# Designing a minibinder against flagellar FliJ

The target is the flagellar FliJ protein of Roseovarius.

Target sequence: MKDDFNELVAITDARFRAEQAKLRDILQEEKRLRDKASELEAAQRGAQLQYASECAGQRIYGGDVLWLGWIGRARRQLQIELARVLVEKGKRMSALSHAHGRKIASESLESDARRKERAESQKQDIEQEQALFLLDHWFR

Starting minibinder sequence: MSPQLRELLEIAKGIGGAEREAIARSLRAMFADDDEDEDPEWRERLFEKSKRILQKLAEEDAADA

Predicted structure:
């Protein structure tokens, strides 16, 4: 009985820990993407300031325009990927909550079954004590 | 209600005492709606272990009758 409960709780706990690891991985990816977005935003600000200064100097180079275009496309692609990661994060958070509930339920099942076993054992002890008292009474 | 949950709750009807309803509640929480990402082999392991535990508890109560 105890070994069966240990196995049951181990099954639900392993699933819960696996979902924790999946969420941790997604959180790390989210951070990576947000950090890269900040880098591109700063690069875009710098490029826009430099481009505006060059336009005021009455000279515009085609390379600057292409680089600003590349940064804008890179930012849009990053926003798309971040949106995908945020969807997956929501899925992993829901899965983690569900796995946690299963773990708690399996622990509650163990607790309730152990409480029932203790109550049954106590009843048997009382019945044995009563039987021994009756035997002693009758064979005096 | 999934077939697995239905089977476990039927076995649980053979379990007496104050804990029966709490055990049934735990079973419903453990075997709520299937997750599409759930490994069928993992769910089968969970079911078989739960079934074995419930059968042992029901056998103990039958032996006391």
């Amino acid at each position: 009985m105890k070994d069966d409960f240990n196995e049951l709780v181990a099954i639900t706990d392993a699933r819960f820990r696996a979902e924790q690891a999946k969420l941790r991985d997604i959180l790390q990816e989210e951070k990576r993407l947000r950090d890269k977005a900040s880098e591109l935003e700063a690069a875009q600000r710098g490029a826009q300031l430099q481009y505006a200064s060059e336009c005021a100097g009455q000279r515009i180079y085609g390379g600057d325009v292409l680089w600003l275009g590349w940064i804008g496309r890179a930012r849009r692609q990053l926003q798309i990927e971040l949106a995908r990661v945020l969807v997956e994060k929501g899925k992993r958070m829901s899965a983690l909550s569900h796995a946690h509930g299963r773990k708690i339920a399996s622990e509650s099942l163990e607790s309730d079954a152990r409480r029932k076993e203790r109550a049954e054992s106590q009843k048997q002890d009382i019945e044995q004590e009563q039987a021994l008292f009756l035997l002693d009474h009758w064979f005096r | 209600m999934s077939p697995q949950l239905r089977e476990l709750l039927e076995i649980a009807k053979g379990i007496g005492g104050a804990e029966r309803e709490a055990i049934a509640r735990s079973l419903r929480a453990m075997f709520a709606d299937d997750d599409e990402d759930e490994d069928p082999e993992w769910r089968e392991r969970l079911f078989e272990k739960s079934k074995r535990i419930l059968q042992k508890l029901a056998e103990e109560d039958a032996a006391d009758a």

Every structure here is a computed model, and every gain or loss in binding is a prediction, not a measurement.

## The edges of helices 2 and 3

The first variant combines Arg43Asp, Lys56Leu and Leu57Tyr in the binder's helix 3. Arg43 lies near the target's like-charged Arg102, Lys56 touches Met1 and pairs with Asp4, and Leu57 rests on Met1 and Ala113. The variant is predicted to engage the target far less strongly than the starting design, which remains the incumbent. No reliable pose emerges. Losing a salt bridge while enlarging its neighbor may outweigh any relief of repulsion.

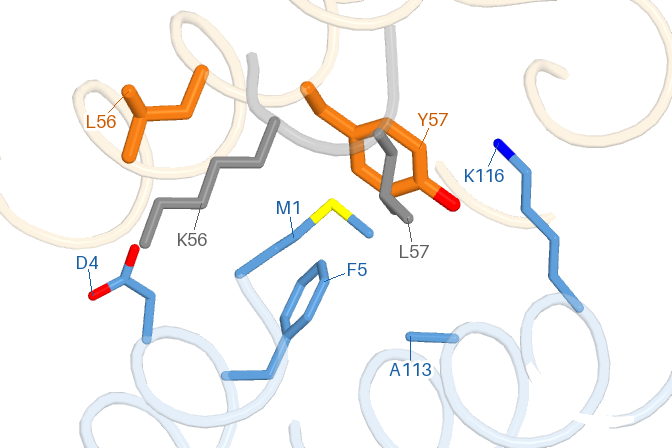
Leu57Tyr and Lys56Leu near the target's Met1, Asp4 and Ala113, with old side chains gray, new ones orange and target residues blue. The close-ups each come from a single predicted structure, whose polar contacts are dashed; the discussion ignores those that don't recur across predictions.

Glu19Asp shortens a helix 2 residue lying against the target's Asp112 and Lys116, while Glu38Arg reverses a loop charge paired with the target's Arg102. Together they strongly disfavor predicted binding and are dropped. The placement becomes uncertain, plausibly because an attraction to Arg102 turns into a repulsion.

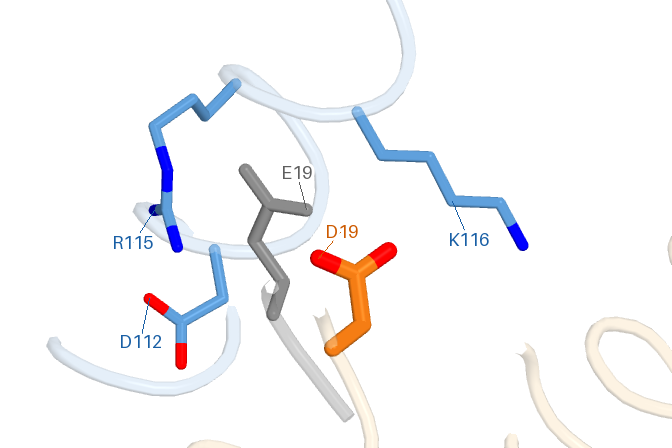
Glu19Asp beside the target's Asp112, Arg115 and Lys116.

Glu19Ile alters the same helix 2 site, joined by Asp35Glu at a loop position without a steady partner and Arg45Gly at a helix 3 contact with the target's Ile11. Predicted affinity trails the incumbent's by far, and no dependable complex forms. Glycine removes the side chain that covers Ile11 and may loosen the helix, though no change is tested alone.

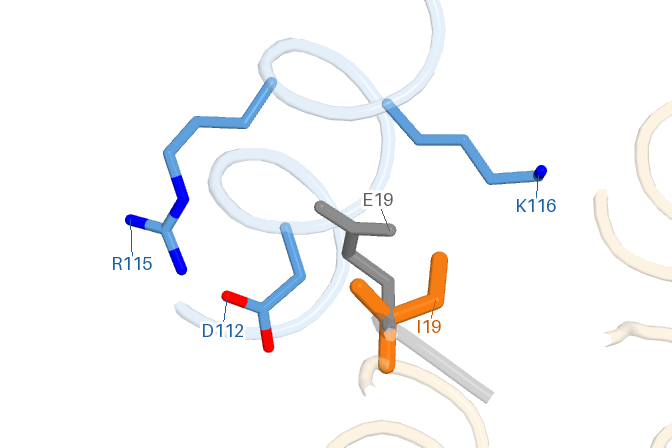
Glu19Ile beside the target's Asp112, Arg115 and Lys116.

## Helix 3 along the target's Glu7 and Ile11

Lys49Arg replaces a binder lysine that forms salt bridges with the target's Asp4 and Glu7. This variant is predicted to engage the target about as strongly as the incumbent, which stays. Arginine keeps the Asp4 bridge and still lies against Glu7, so it seems to do much the same job.

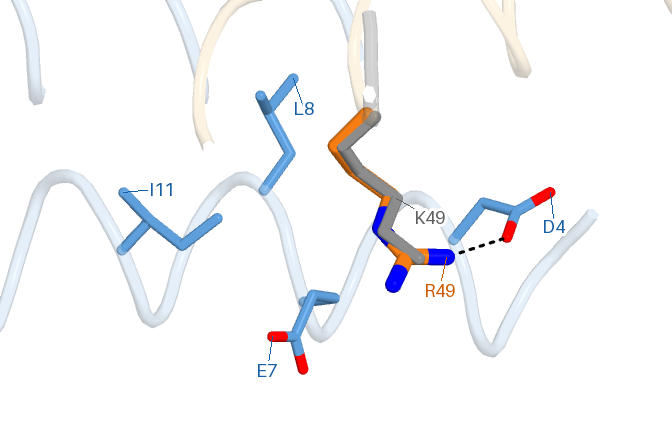
Lys49Arg among the target's Asp4, Glu7, Leu8 and Ile11.

Arg45Met, made alone, exchanges the charged side chain resting on the target's Ile11 for a nonpolar one. It favors binding in the model, and the variant becomes the incumbent. Met45 keeps the Ile11 contact and the binder's Leu46 reaches the target's Arg102, although a hydrogen bond from the binder's Gly16 to Lys116 disappears. A flexible, uncharged chain probably suits the isoleucine surface better than arginine does.

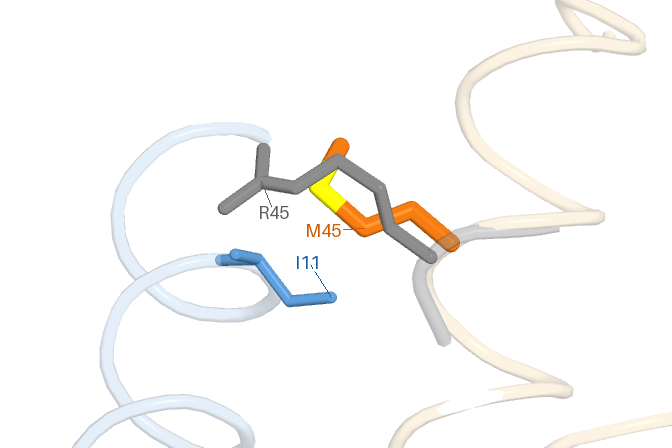
Arg45Met against the target's Ile11.

## Position 30 and the surrounding surface

Met30Phe enlarges a helix 2 residue that nestles against the target's Leu8, Ala105 and Ser106 and makes a backbone hydrogen bond to Arg102. Arg43Ala also removes the binder charge near Arg102. The expected affinity falls far below the incumbent's, and the model finds no convincing arrangement. A rigid ring may fit poorly where methionine can bend, but alanine could share the blame.

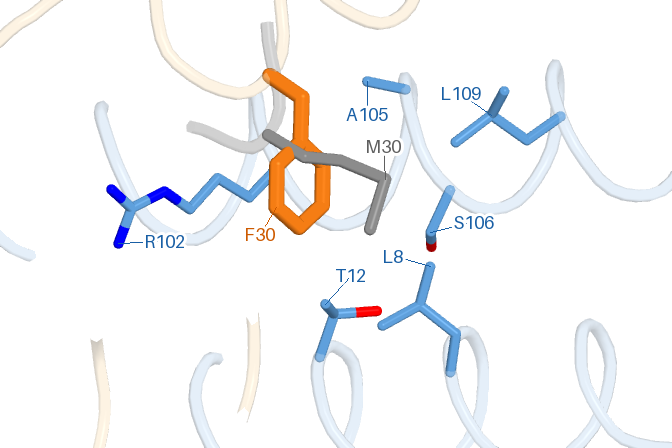
Met30Phe near the target's Leu8, Arg102, Ala105 and Ser106.

Met30Leu puts a branched chain at that site, together with Glu36Pro at a loop position with no lasting contact and Lys49Val. In the incumbent, Lys49 pairs with the target's Glu7 and touches Leu8 and Ile11. Predicted engagement is about equal to the incumbent's, so none is adopted here. Leu30 lies against Arg102, Ala105 and Ser106, and Val49 against Glu7 and Leu8. Nonpolar packing may offset the missing salt bridge.

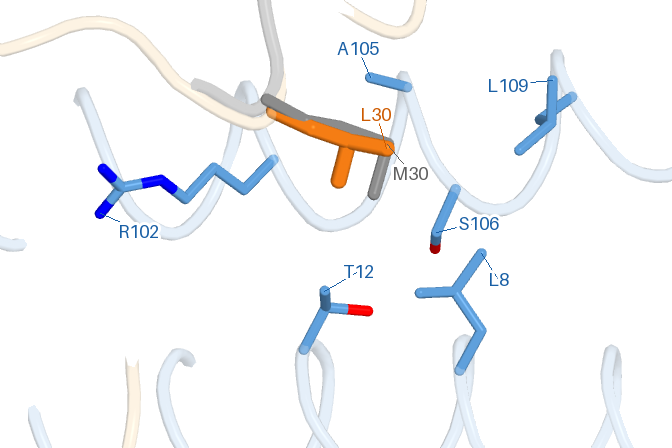
Met30Leu near the target's Leu8, Arg102, Ala105 and Ser106.

Met30Leu and Lys49Val return with Arg28Leu, at a helix 2 position that has no steady target partner. This combination favors predicted binding, and all three changes pass into the new incumbent. Val49 now meets the target's Asp4, Glu7, Leu8 and Ile11, while the binder's Ile23 reaches Phe5 and its Leu27 reaches Leu8. Leu28 itself stays off the target. Having it in place of the Pro36 change distinguishes this variant from the previous one, perhaps through the seating of helix 2.

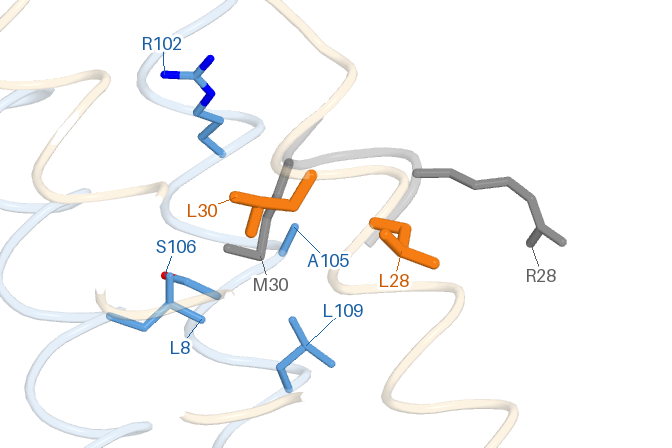
Met30Leu and Arg28Leu, with the target's Leu8, Arg102, Ala105 and Ser106.

## The charged flanks

Met45Leu, Arg52Tyr and Leu57Trp all fall in helix 3, where Met45 covers the target's Ile11, Arg52 pairs with Asp4 and Glu7, and Leu57 touches Met1. The computed affinity trails the incumbent's by a wide margin, and the set is discarded. Leu45 still meets Ile11, and Trp57 touches Phe5 and hydrogen-bonds to Asp4, but Tyr52 finds no stable partner. The lost salt bridges are a likely cost, though not an isolated one.

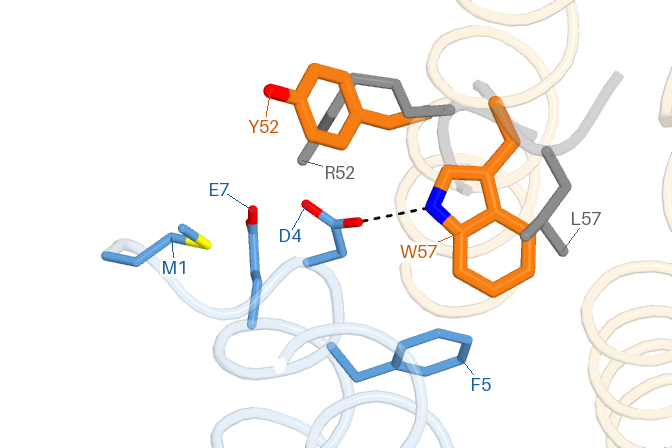
Leu57Trp and Arg52Tyr near the target's Met1, Asp4, Phe5 and Glu7.

Glu48Arg reverses the charge of a helix 3 residue with no regular target contact. The variant is predicted to bind about as strongly as the incumbent and is not retained. Arg48 also stays clear of the target, which probably explains the indifference.

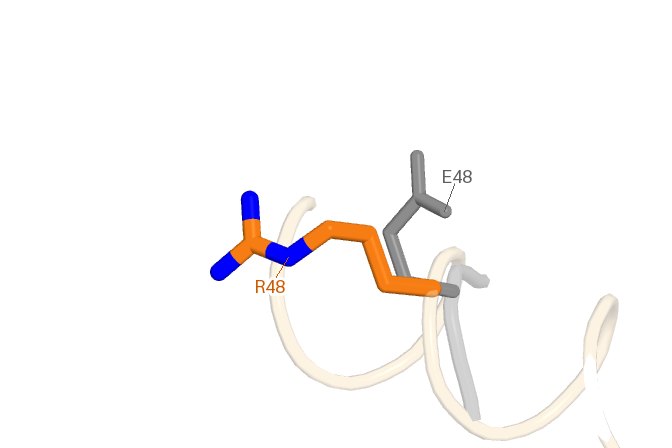
Glu48Arg, with no target residue close enough to be drawn.

Ile23Leu, Leu30Arg and Glu38Asn come next. The binder's Ile23 touches the target's Phe5, Leu30 meets Arg102, Ala105 and Ser106, and Glu38 bridges Arg15 and Arg102. The trio strongly disfavors modelled binding and leaves no trustworthy pose. Adding a positive charge beside Arg102 while removing its acidic partner probably upsets the local charge balance.

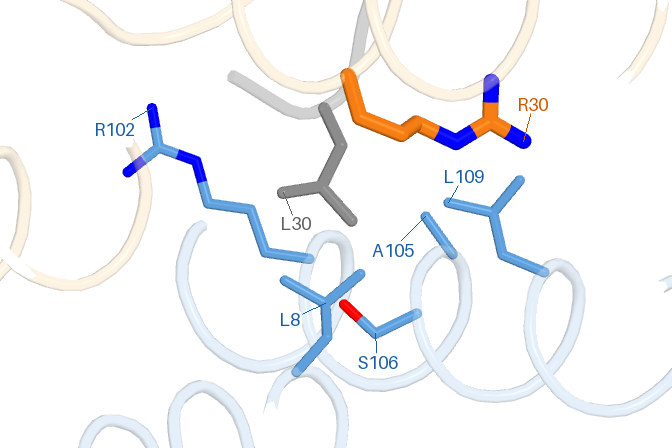
Leu30Arg near the target's Arg102, Ala105, Ser106 and Leu109.

Glu19Gly removes the helix 2 side chain that leans on the target's Lys116. Predicted affinity roughly equals that of the incumbent, which stands. Gly19 makes no steady contact, so the glutamate appears dispensable in this design. That casts some suspicion on the changes that earlier accompanied Glu19Asp and Glu19Ile.

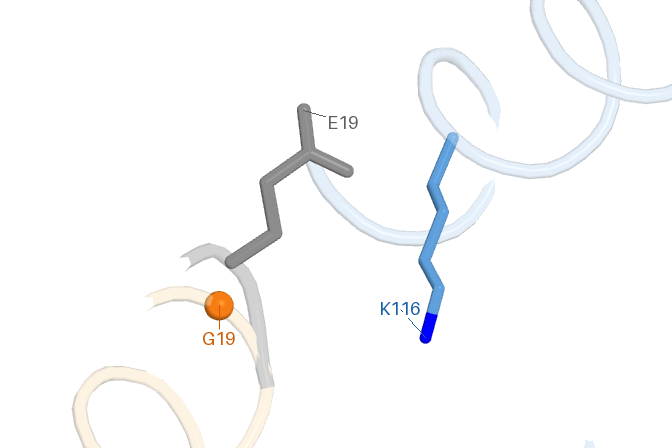
Glu19Gly beside the target's Lys116.

## The nonpolar center and its margins

Trp42Phe, Met45Leu and Leu46Met reshape the start of helix 3. Trp42 spans the target's Ile11, Ala14 and Arg15, Met45 rests on Ile11, and Leu46 only grazes Leu8, Ile11, Thr12 and Arg102. The variant is predicted to engage less strongly than the incumbent and is set aside. Phe42 misses Ala14, Met46 meets Arg102, and the binder's Leu30 trades Ala105 and Ser106 for Leu8. The smaller ring and shifted packing may both contribute.

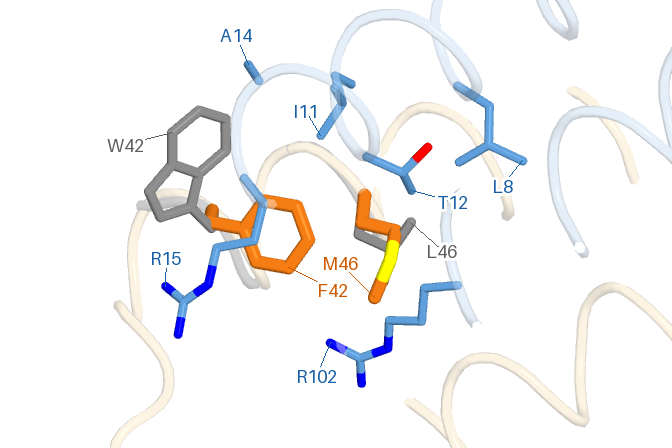
Trp42Phe and Leu46Met near the target's Ile11, Ala14, Arg15 and Arg102.

Val49Phe enlarges the helix 3 residue seated among the target's Asp4, Glu7, Leu8 and Ile11. This single change strongly disfavors predicted binding, and valine stays. Phe49 meets Asp4, Phe5 and Leu8 but misses Glu7 and Ile11, while the binder's Leu27 loses Leu8 and its Leu30 loses Ser106. Since lysine and arginine are accommodated here, the trouble is probably the ring's rigid breadth more than its length.

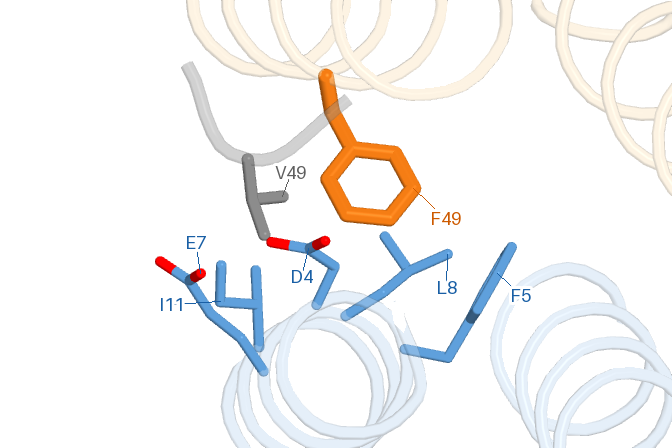
Val49Phe among the target's Asp4, Phe5, Glu7, Leu8 and Ile11.

Leu30Ile alters the contact with the target's Arg102, Ala105 and Ser106. With it come Asp33Arg, at a loop residue hydrogen-bonded to His98 and Arg102, and Arg43Ser, which removes a like charge near Arg102. The expected affinity about matches the incumbent's, and nothing carries forward. Ile30 keeps leucine's partners, Arg33 merely brushes Arg102, and Ser43 has no steady contact. Reduced repulsion may balance the lost loop bonds.

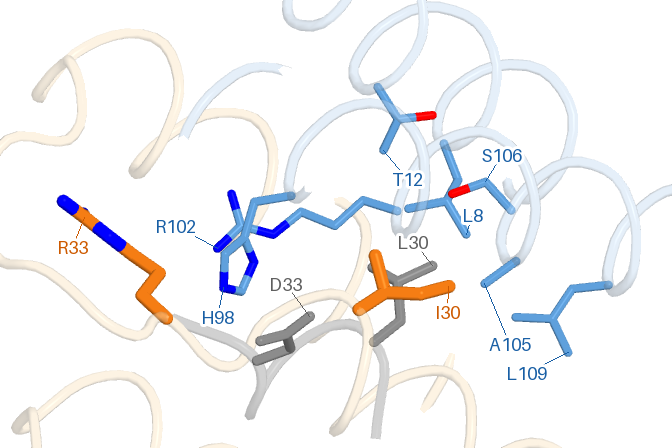
Leu30Ile and Asp33Arg near the target's His98, Arg102, Ala105 and Ser106.

Arg20Lys and Ile23Val shorten helix 2 residues, the first near the target's like-charged Lys116 and the second against Phe5. Predicted engagement is about as strong as that of the incumbent, which is kept. Lys20 has no steady partner and Val23 still reaches Phe5, suggesting some latitude in size at this edge.

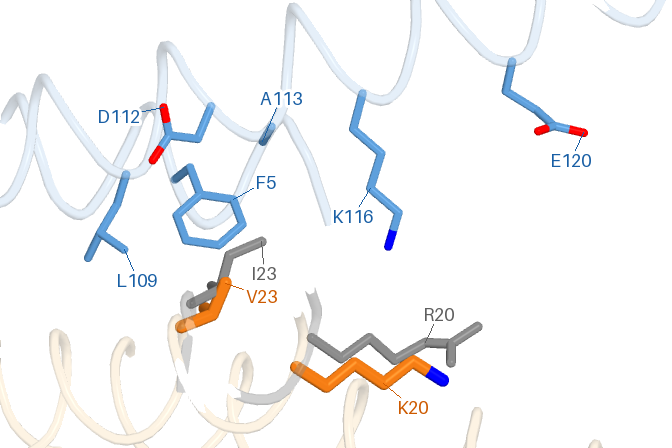
Ile23Val and Arg20Lys near the target's Phe5, Leu109 and Lys116.

Ser26His changes a helix 2 contact with the target's Leu109. In helix 3, Val49Ile enlarges the residue between Asp4 and Ile11, and Ile53Pro replaces one lying on Asp4, Phe5 and Leu8. The set strongly disfavors computed binding, and no credible pose results. Proline is the leading suspect, as it cannot donate the backbone hydrogen bond that a helix needs.

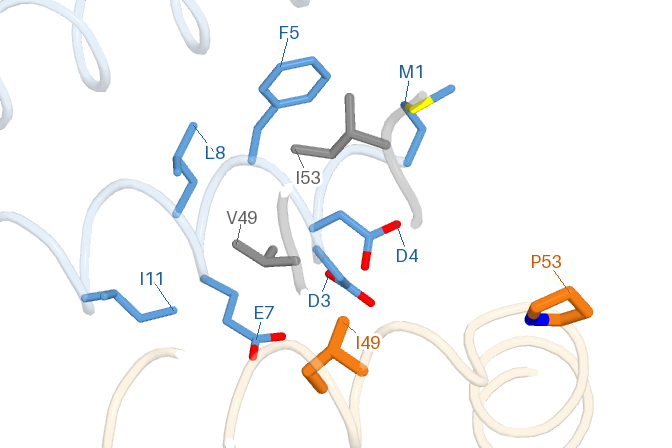
Val49Ile and Ile53Pro laid onto the incumbent's pose, near the target's Asp4, Phe5, Leu8 and Ile11.

## Helix 2 and its adjoining loop

Glu19Gly again removes the side chain touching the target's Lys116, now paired with Glu36Pro at the loop position that has no steady partner. Predicted affinity exceeds the incumbent's, and both changes are adopted. Gly19 only skims Lys116 and Pro36 stays off the target, but the binder's Asp35 gains His98 and its Leu46 regains Arg102. Because Glu19Gly alone is neutral, proline appears to make the difference, perhaps by stiffening the loop. It brings no net gain in its earlier combination, so the benefit may depend on context.

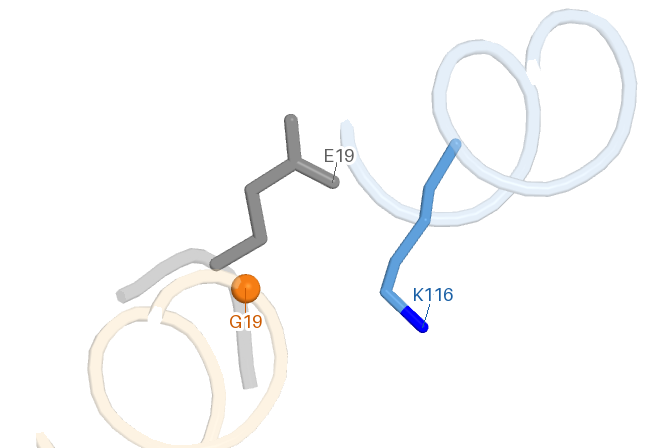
Glu19Gly next to the target's Lys116.

Leu30Tyr places an aromatic ring where the binder's leucine meets the target's Arg102, Ala105 and Ser106. The variant is predicted to engage far less strongly than the incumbent and is rejected. Of those partners Tyr30 keeps only Arg102, and the binder's Leu27, Leu46 and Val49 also lose contacts. The ring probably wedges the surfaces apart, consistent with the earlier Met30Phe variant.

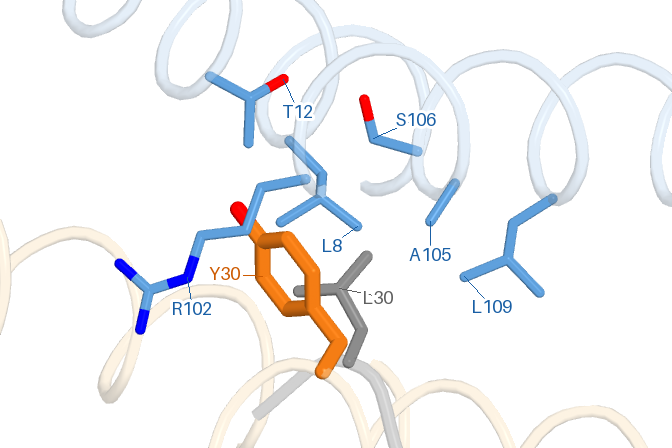
Leu30Tyr near the target's Arg102, Ala105, Ser106 and Leu109.

## What FliJ asks of a binder

The best design carries Glu19Gly, Arg28Leu, Met30Leu, Glu36Pro, Arg45Met and Lys49Val. It is predicted to bind far better than the starting design, with a confidently modelled interface.

Its sequence is: MSPQLRELLEIAKGIGGAGREAIARSLLALFADDDPDEDPEWREMLFEVSKRILQKLAEEDAADA

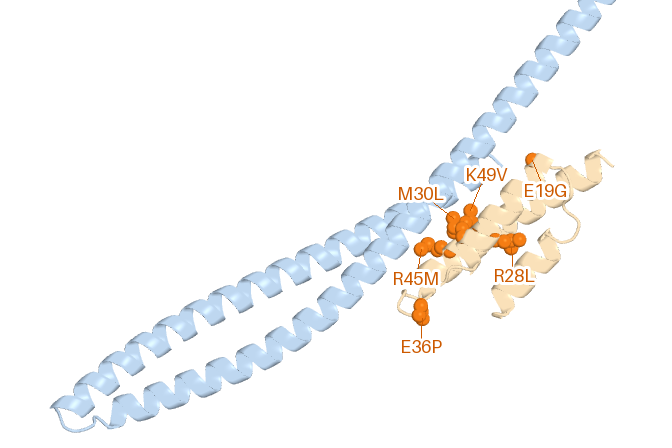
The whole final complex, with the target pale blue, the binder pale orange and side chains that differ from the start as orange spheres.

The predictions favor a largely aliphatic center. The binder's Ile23, Leu27, Val49 and Ile53 cover the target's Phe5, Leu8, Ile11 and Leu109. Position 30 suits leucine, isoleucine or methionine against Ala105 and Ser106, and methionine is preferred to arginine at 45, over Ile11. Tryptophan at 42, against Ala14 and Arg15, appears worth keeping, though it is never changed alone.

Complementary charges surround this center. The binder's acidic loop faces basic target residues, with Asp35 and Glu38 pairing with Arg15, Glu38 with Arg102, and Asp39 with Lys22. The binder's Arg52 and Lys56 answer the target's acidic patch at Asp4 and Glu7. Positions 19 and 48 show some freedom, while leucine at 28 and proline at 36 may help without touching the target.

The predictions argue most clearly against aromatic rings at 30 and 49. With less certainty, since these changes come in groups, they also discourage arginine at 30, loss of the charges at 38, 52 and 56, and glycine or proline within helix 3.